# Design review: a minibinder against the AbiEi antitoxin

The target was an AbiEi antitoxin, a transcriptional regulator of a type IV toxin-antitoxin system from the FCB group.

Target sequence: MLDEAREGNMVCIRRGVYAKADQLADAMIDLNLVVPSGILCYFSAWNVHELTTSLPQSYHVAVKRGRKIVLPTYPLIELHHITDDLFEIGLEERLVSNYKIRIYDVERCVCDAVKYRNKIGQDVCAEIVKNYLSRPTRDISKLMDYANKLRVLSIIKKYLEIQL

Starting binder: MPLTREERYEEAKEPFDWYVDYNARLMKILKEKLAAATSDKGKEEYRKKIELQKNGKKEQLKKDAEKFRKILEDQ

Predicted starting complex, target first:
């Protein structure tokens, strides 16, 4: 049941998981050239970790504050400047379609969602926290350690206590 | 000045202690909800949540033990 009036966008949506993996691998080649040492963050990282169903409209990339980067028209990149002392908290490297990507881990991603909950929406933030807490691989002590460094400890505790 | 080993241990201990207390409070609430449940579906849902929390605590204690071991070895 393909809708020709809803053409290429509908086909891409229906193949989202597969297309997202291929798109990320291709984009990482370009991103490593344009934004060396950048870290996938926010909507891009939340999507890769499957913490939300929202599809990002651009690649969200963290860089150290003060970096000047000339961005191409494609791929579409949204830069986020992070202070040096917070920049590497939760940094991990993953293989996606045989390409290494630099990305914030799930615990950093939860802290970021809580920190920016008013910008992204309370419902989106709550979805991210709930999805994280359902994971057998969750590490609450690690989450609390990151939350302390990122100054969201009291807010993280409140989200955990809502489960009570 | 960099933190001493003892200071790093105490810093790691605070979130661990909070988690132990949080887990105990959550388990108490889940057991109360199971006891109050009136439907078979409700009882089974709370039993599943209790089992997941027990397993989650076991895995978290392993991760924290490794974390404390690394701090003590790091001199």
């Amino acid at each position: 049941m393909l809708d020709e009036a809803r053409e290429g966008n509908m086909v891409c949506i229906r193949r989202g998981v597969y297309a997202k993996a291929d798109q990320l691998a291709d984009a990482m080649i370009d991103l490593n050239l344009v934004v060396p040492s950048g870290i996938l963050c926010y909507f891009s990282a939340w999507n890769v970790h499957e913490l939300t169903t929202s599809l990002p409209q651009s690649y969200h990339v963290a860089v150290k504050r003060g970096r000047k980067i000339v961005l191409p028209t494609y791929p579409l990149i949204e830069l986020h400047h992070i202070t040096d002392d917070l920049f590497e908290i939760g940094l991990e490297e993953r293989l996606v379609s045989n390409y290494k990507i630099r990305i914030y881990d799930v615990e950093r991603c939860v802290c970021d969602a809580v920190k920016y909950r008013n910008k992204i929406g309370q419902d989106v933030c709550a979805e991210i926290v709930k999805n994280y807490l359902s994971r057998p691989t969750r590490d609450i002590s690690k989450l609390m350690d990151y939350a302390n460094k990122l100054r969201v400890l009291s807010i993280i505790k409140k989200y955990l206590e809502i489960q009570l | 000045m960099p933190l001493t080993r003892e200071e790093r241990y105490e810093e790691a201990k605070e979130p661990f202690d909070w988690y132990v207390d949080y887990n105990a409070r959550l388990m108490k609430i889940l057991k109360e909800k199971l006891a109050a449940a009136t439907s078979d579906k409700g009882k089974e849902e709370y039993r599943k949540k209790i089992e997941l929390q027990k397993n989650g605590k076991k895995e978290q204690l392993k991760k924290d033990a490794e974390k404390f071991r690394k701090i003590l070895e790091d001199q």

All structures and binding outcomes here were computed predictions, and none was measured experimentally.

## The first helix and the target's C-terminal end

Round 1 made the binder substitution Y22I, and the variant's predicted affinity was far lower than the starting design's. Y22 had lain against target L160 and L164 and hydrogen-bonded to the L160 backbone. The variant could not be placed reliably, perhaps because isoleucine lacks both the ring's reach and its hydroxyl.

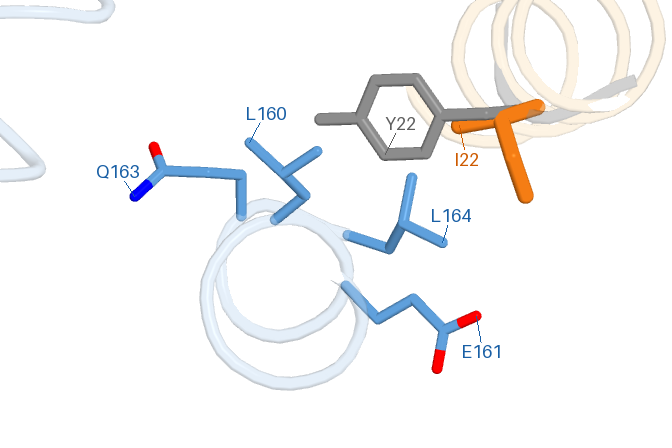
Y22I laid onto the earlier pose, with the old side chain gray, the new one orange, and target L160, E161, Q163 and L164 blue. Each close-up shows one of several predicted models, with close polar atoms joined by dashes; a bond that most other predictions lack is treated as absent in the text.

Round 2 combined W18D and R25Y, after which predicted binding was sharply reduced. Binder W18 had covered target M144, K157, L160 and E161, while R25 had formed a salt bridge with E161. No dependable pose emerged, and losing either the large ring or the charge pair could have been responsible.

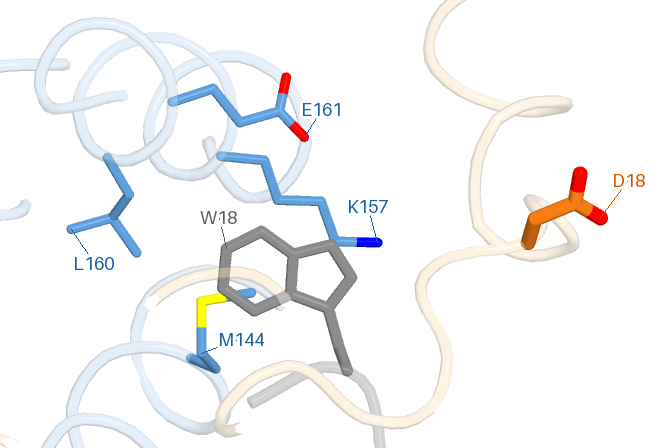
W18D laid onto the earlier pose, with target M144, K157, L160 and E161.

With W18F and L26I in round 3, the modelled complex seemed more loosely bound. Both substitutions kept hydrophobic character, but one shrank the ring over target M144 and the other reshaped the side chain against target L164. The binder's placement was uncertain, and the effects could not be separated.

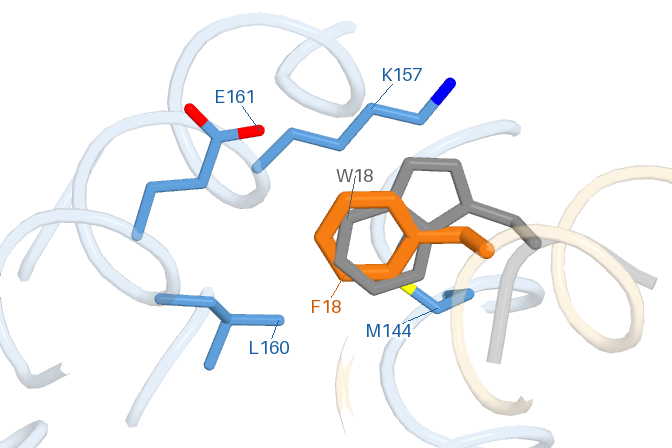
W18F with target M144, K157, L160 and E161.

Round 4 tried L26E and K67E, and the computed effect was strongly unfavorable for binding. Binder L26 had rested on target L164, and K67, on the second helix, had grazed target S141 and D145. No reliable pose remained, possibly because of a charge beside the leucine or repulsion from the aspartate.

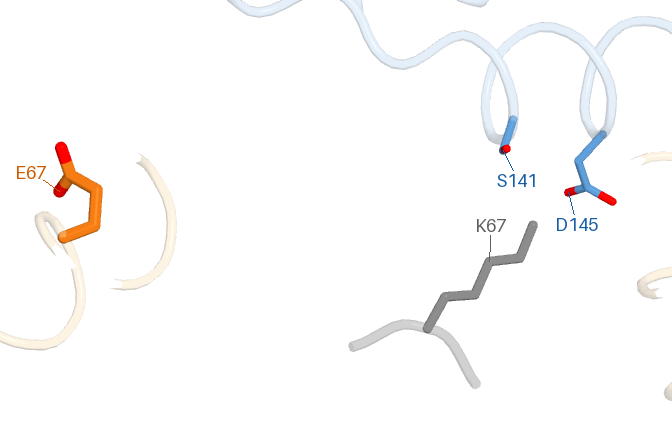
K67E laid onto the earlier pose, with target S141 and D145.

As for Y22I with L26Y in round 5, predicted binding suffered badly. Both binder positions had met target L164, and the variant had no trustworthy placement. Adding a tyrosine one helical turn along evidently did not make up for removing Y22.

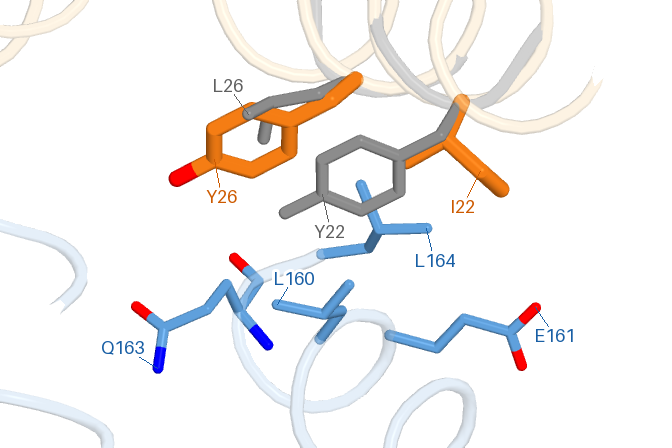
Y22I and L26Y laid onto the earlier pose, with target L160, E161, Q163 and L164.

## Around target S141 and D145

Round 6 introduced F16D, and predicted affinity was far lower than that of the incumbent, still the starting design. Binder F16 had only brushed target S141, so its contacts did not explain why the variant lacked a convincing pose. The ring may have supported the binder's own fold.

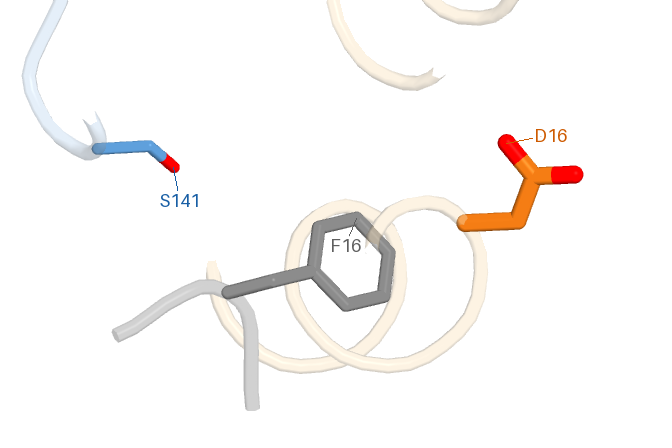
F16D laid onto the earlier pose, with target S141.

After P15H in round 7, predicted binding was greatly improved, and the variant became the incumbent. Binder H15 kept proline's contact with target M144 and added a hydrogen bond to target D145, which proline's side chain cannot make. Elsewhere, binder E11 and K67 gained hydrogen bonds to target N148 and S141 respectively, and Y22 reached target E161. Removing a proline may also have steadied the first helix.

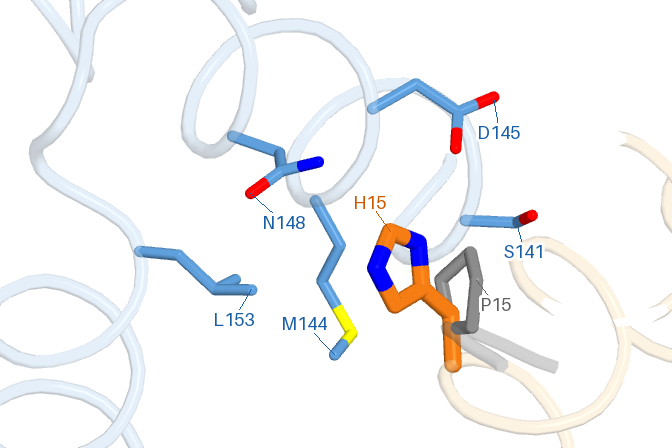
P15H with target S141, M144, D145, N148 and L153.

With Q60T in round 8, the modelled complex seemed much more loosely bound. Q60, on the binder's second helix, had hydrogen-bonded to target D139 and the I140 backbone, whereas threonine only leaned on target S141. Despite some new contacts elsewhere, binder H15 lost its bond to D145, and K63 lost its bonds to the backbone of target T137 and R138. This pose probably depended on glutamine's longer reach.

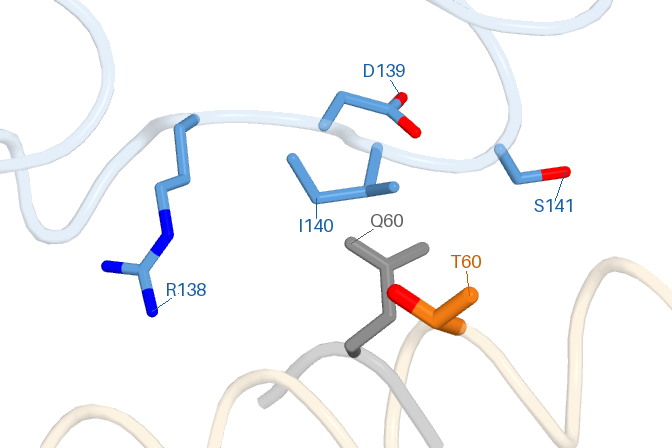
Q60T with target R138, D139, I140 and S141.

## The surface from target M144 to L164

Round 9 paired R25L with L26Y, and the predicted effect on binding was strongly unfavorable. Both new side chains met target L164, but the salt bridge to target E161 was gone, as were the contacts of binder Y22 with E161 and position 26 with target Q163. Hydrophobic contact apparently could not replace these, though neither substitution was tested alone.

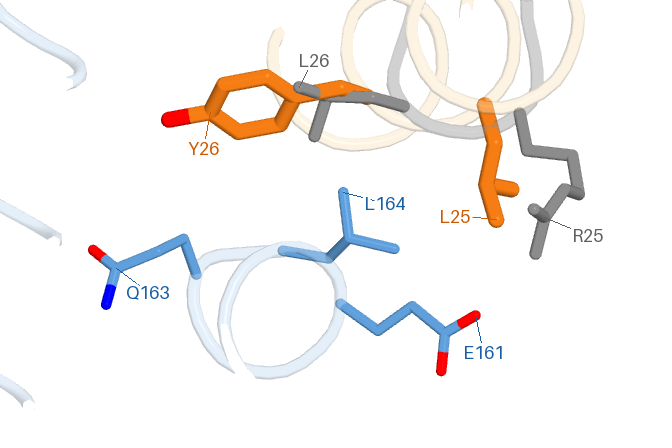
R25L and L26Y with target E161, Q163 and L164.

With W18D and F68L in round 10, predicted binding improved, and both were carried forward. Binder D18 only skimmed target M144, giving up the tryptophan's broad coverage, and position 68 had no consistent target contact before or after. The pose shifted: binder H15 now hydrogen-bonded to target S141, and Y19 settled against that serine, while the bonds to target N148, D145 and the L160 backbone disappeared.

These contacts did not clearly explain the gain, and neither substitution could be credited alone. W18D had accompanied a large loss in round 2, but with a different partner and before P15H.

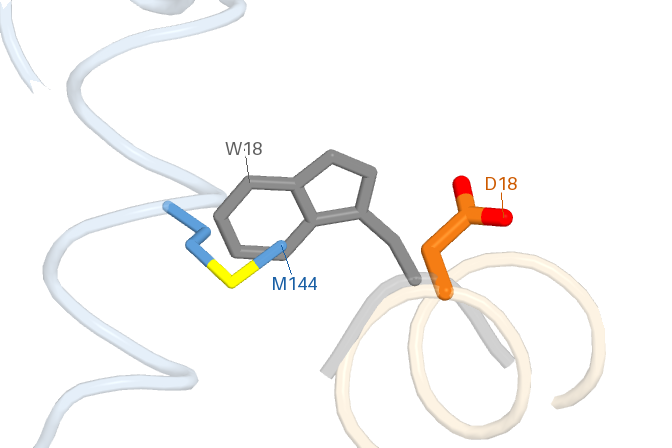
W18D beside target M144, with the old binder laid onto the new pose.

## The second helix and the target's P136 to D139 loop

Round 11 made E59R and Q60T, and predicted affinity was higher than the incumbent's, so both were kept. Binder E59 had made no lasting target contact, whereas R59 lay along target T137 and hydrogen-bonded to the backbone of P136 and R138. Arginine's length and donor groups suit exposed loop carbonyls, a plausible but unisolated source of the gain. T60 only grazed target D139 and S141. It may have cost less than in round 8 because Q60 had already lost its hydrogen bonds in the shifted pose.

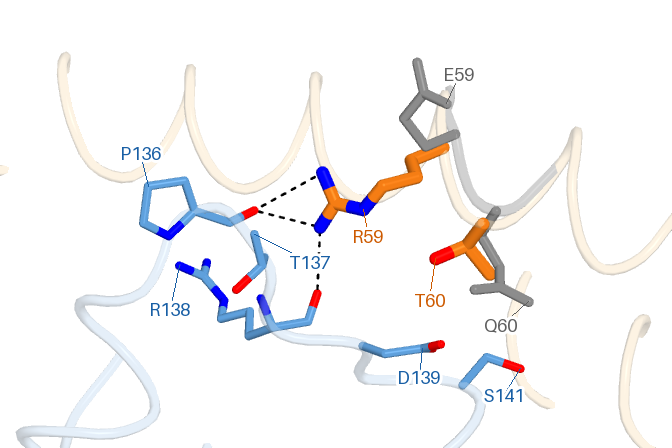
E59R and Q60T with target P136, T137, R138, D139 and S141.

After L52I and K58R in round 12, predicted binding was essentially unchanged, and the incumbent stayed. Binder I52 kept leucine's contact with target P136 and also met R138, while position 58 engaged the target in neither form. Both conservative changes appeared to be tolerated.

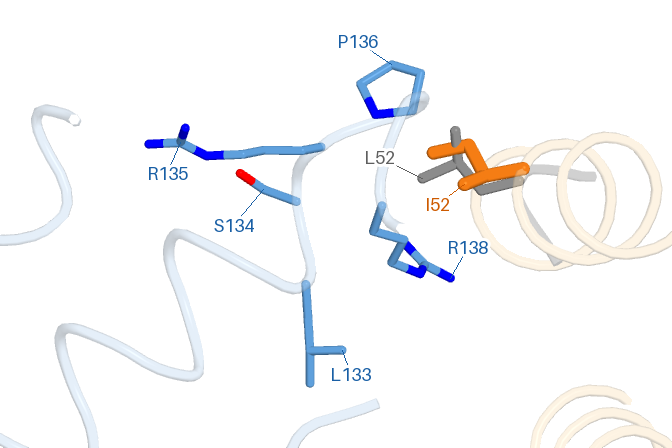
L52I with target L133, S134, R135, P136 and R138.

## The first helix across the target's helices

With Y22Q and R25Y in round 13, the modelled complex seemed far more loosely bound. In the incumbent, binder Y22 lay against target M144, K157 and E161, hydrogen-bonding to E161 and the K157 backbone, while R25 supplied the salt bridge to E161. The variant had no credible pose, probably because this cluster was disrupted.

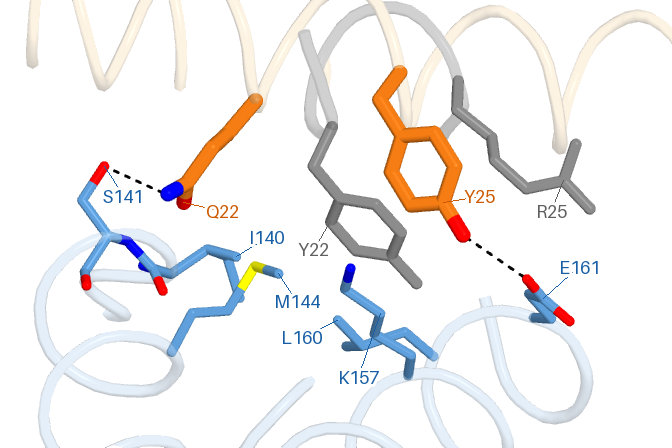
Y22Q and R25Y with target I140, S141, M144, K157, L160 and E161.

Round 14 tried H15N, whose computed effect on binding was about neutral, and it was not adopted. Asparagine gave up histidine's bonds to target S141 and its contact with M144, but hydrogen-bonded to target D145, which binder E11 also approached with a like charge. One polar attachment seemingly stood in for another.

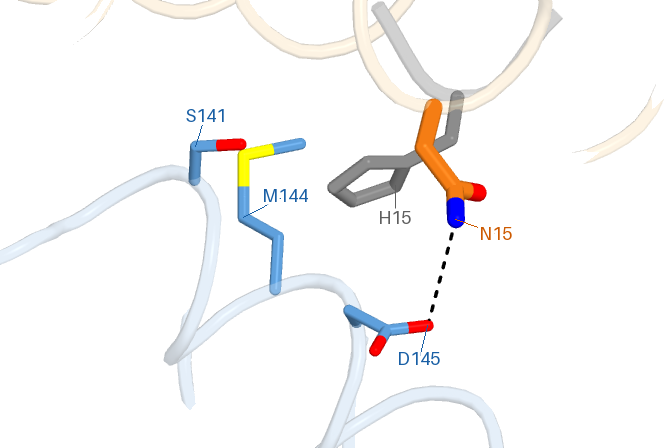
H15N with target S141, M144 and D145.

As for H15D and Q53S in round 15, predicted binding suffered heavily, and the binder could not be positioned with confidence. Aspartate at binder position 15 may have repelled target D145, unlike the similarly sized asparagine. Serine may also have been too short to keep the hydrogen bond from binder Q53 to target R138.

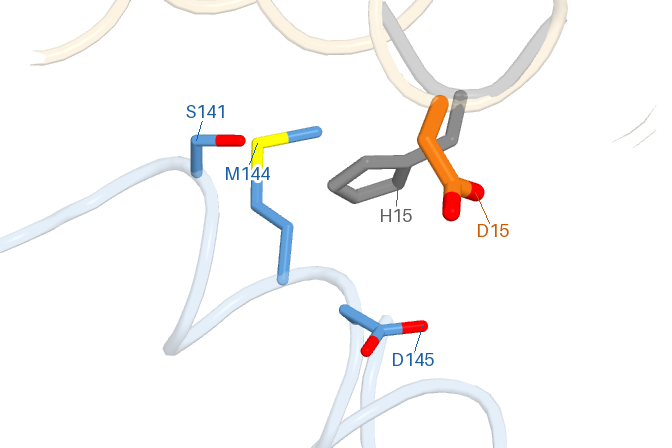
H15D laid onto the earlier pose, with target S141, M144 and D145.

Round 16 combined H15W and K49Y, and predicted affinity fell far below the incumbent's. Binder H15 had fitted against target S141, M144 and D145, and K49, on the second helix, against target L164. Either new ring might have crowded its site, but the pose was too uncertain to tell.

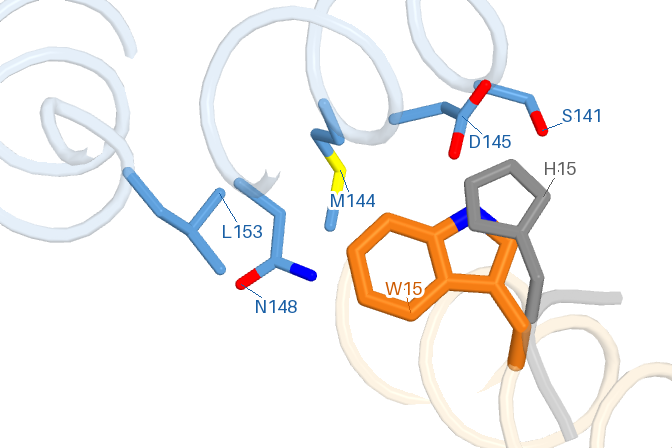
H15W with target S141, M144, D145, N148 and L153.

After Y19S and L30M in round 17, predicted binding was reduced. Binder S19 still met target S141 but lost tyrosine's contact with I140, while M30 kept leucine's contact with target L164 and T60 gained one with D139. Uncovering the hydrophobic I140 was the likelier cause, although it was not isolated.

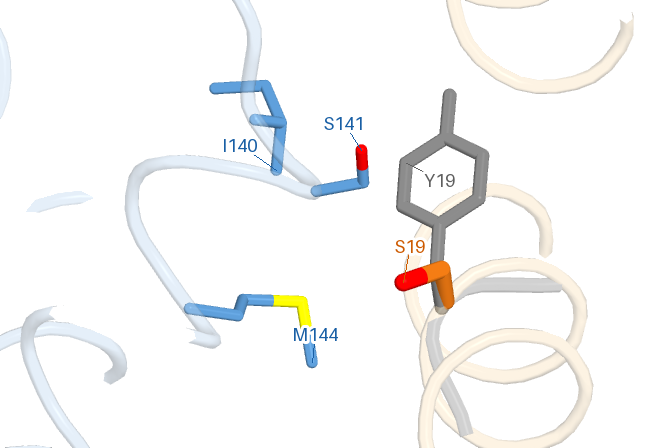
Y19S with target I140, S141 and M144.

## The interface as a whole

The best design came from round 11 and carried P15H, W18D, E59R, Q60T and F68L. It was predicted to bind far better than the start, with a confidently modelled interface.

Final binder: MPLTREERYEEAKEHFDDYVDYNARLMKILKEKLAAATSDKGKEEYRKKIELQKNGKKRTLKKDAEKLRKILEDQ

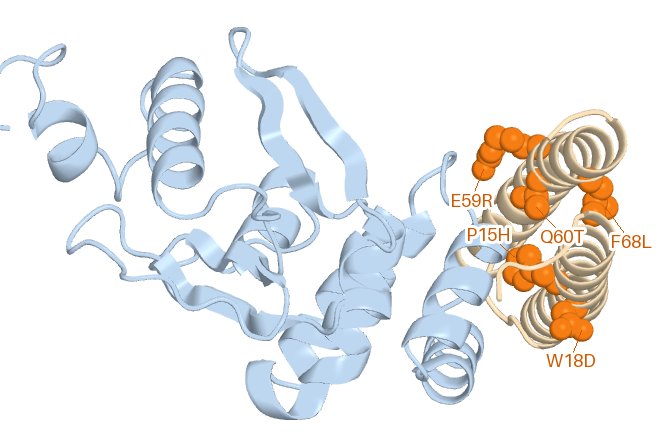
The final complex, with the target pale blue, the binder pale orange, and side chains that differ from the start as orange spheres.

On the binder's first helix, the predictions favored a tyrosine at 22 and an arginine at 25 holding target E161. Position 15 suited a modest-sized hydrogen-bond donor, histidine or asparagine, near target S141 and D145. The best model also had a ring at binder position 19 over target I140, leucines at 26 and 30 against target L164, and K33 bonding to the target's C-terminal backbone.

On the second helix, the favored design met the target's loop with long polar side chains: Q53 at R138, R59 along the backbone and K63 paired with D139. Binder D64 bonded to target S141, and either leucine or isoleucine served at 52 against target P136.

The predictions disfavored proline at 15, aspartate at 16 and isoleucine at 22. They also went against paired changes that removed R25, replaced L26, shortened Y19, or put an acid or a bulky ring at 15. W18 and Q60 were replaced without a predicted loss only in particular combinations, so those positions are best judged afresh whenever the pose moves.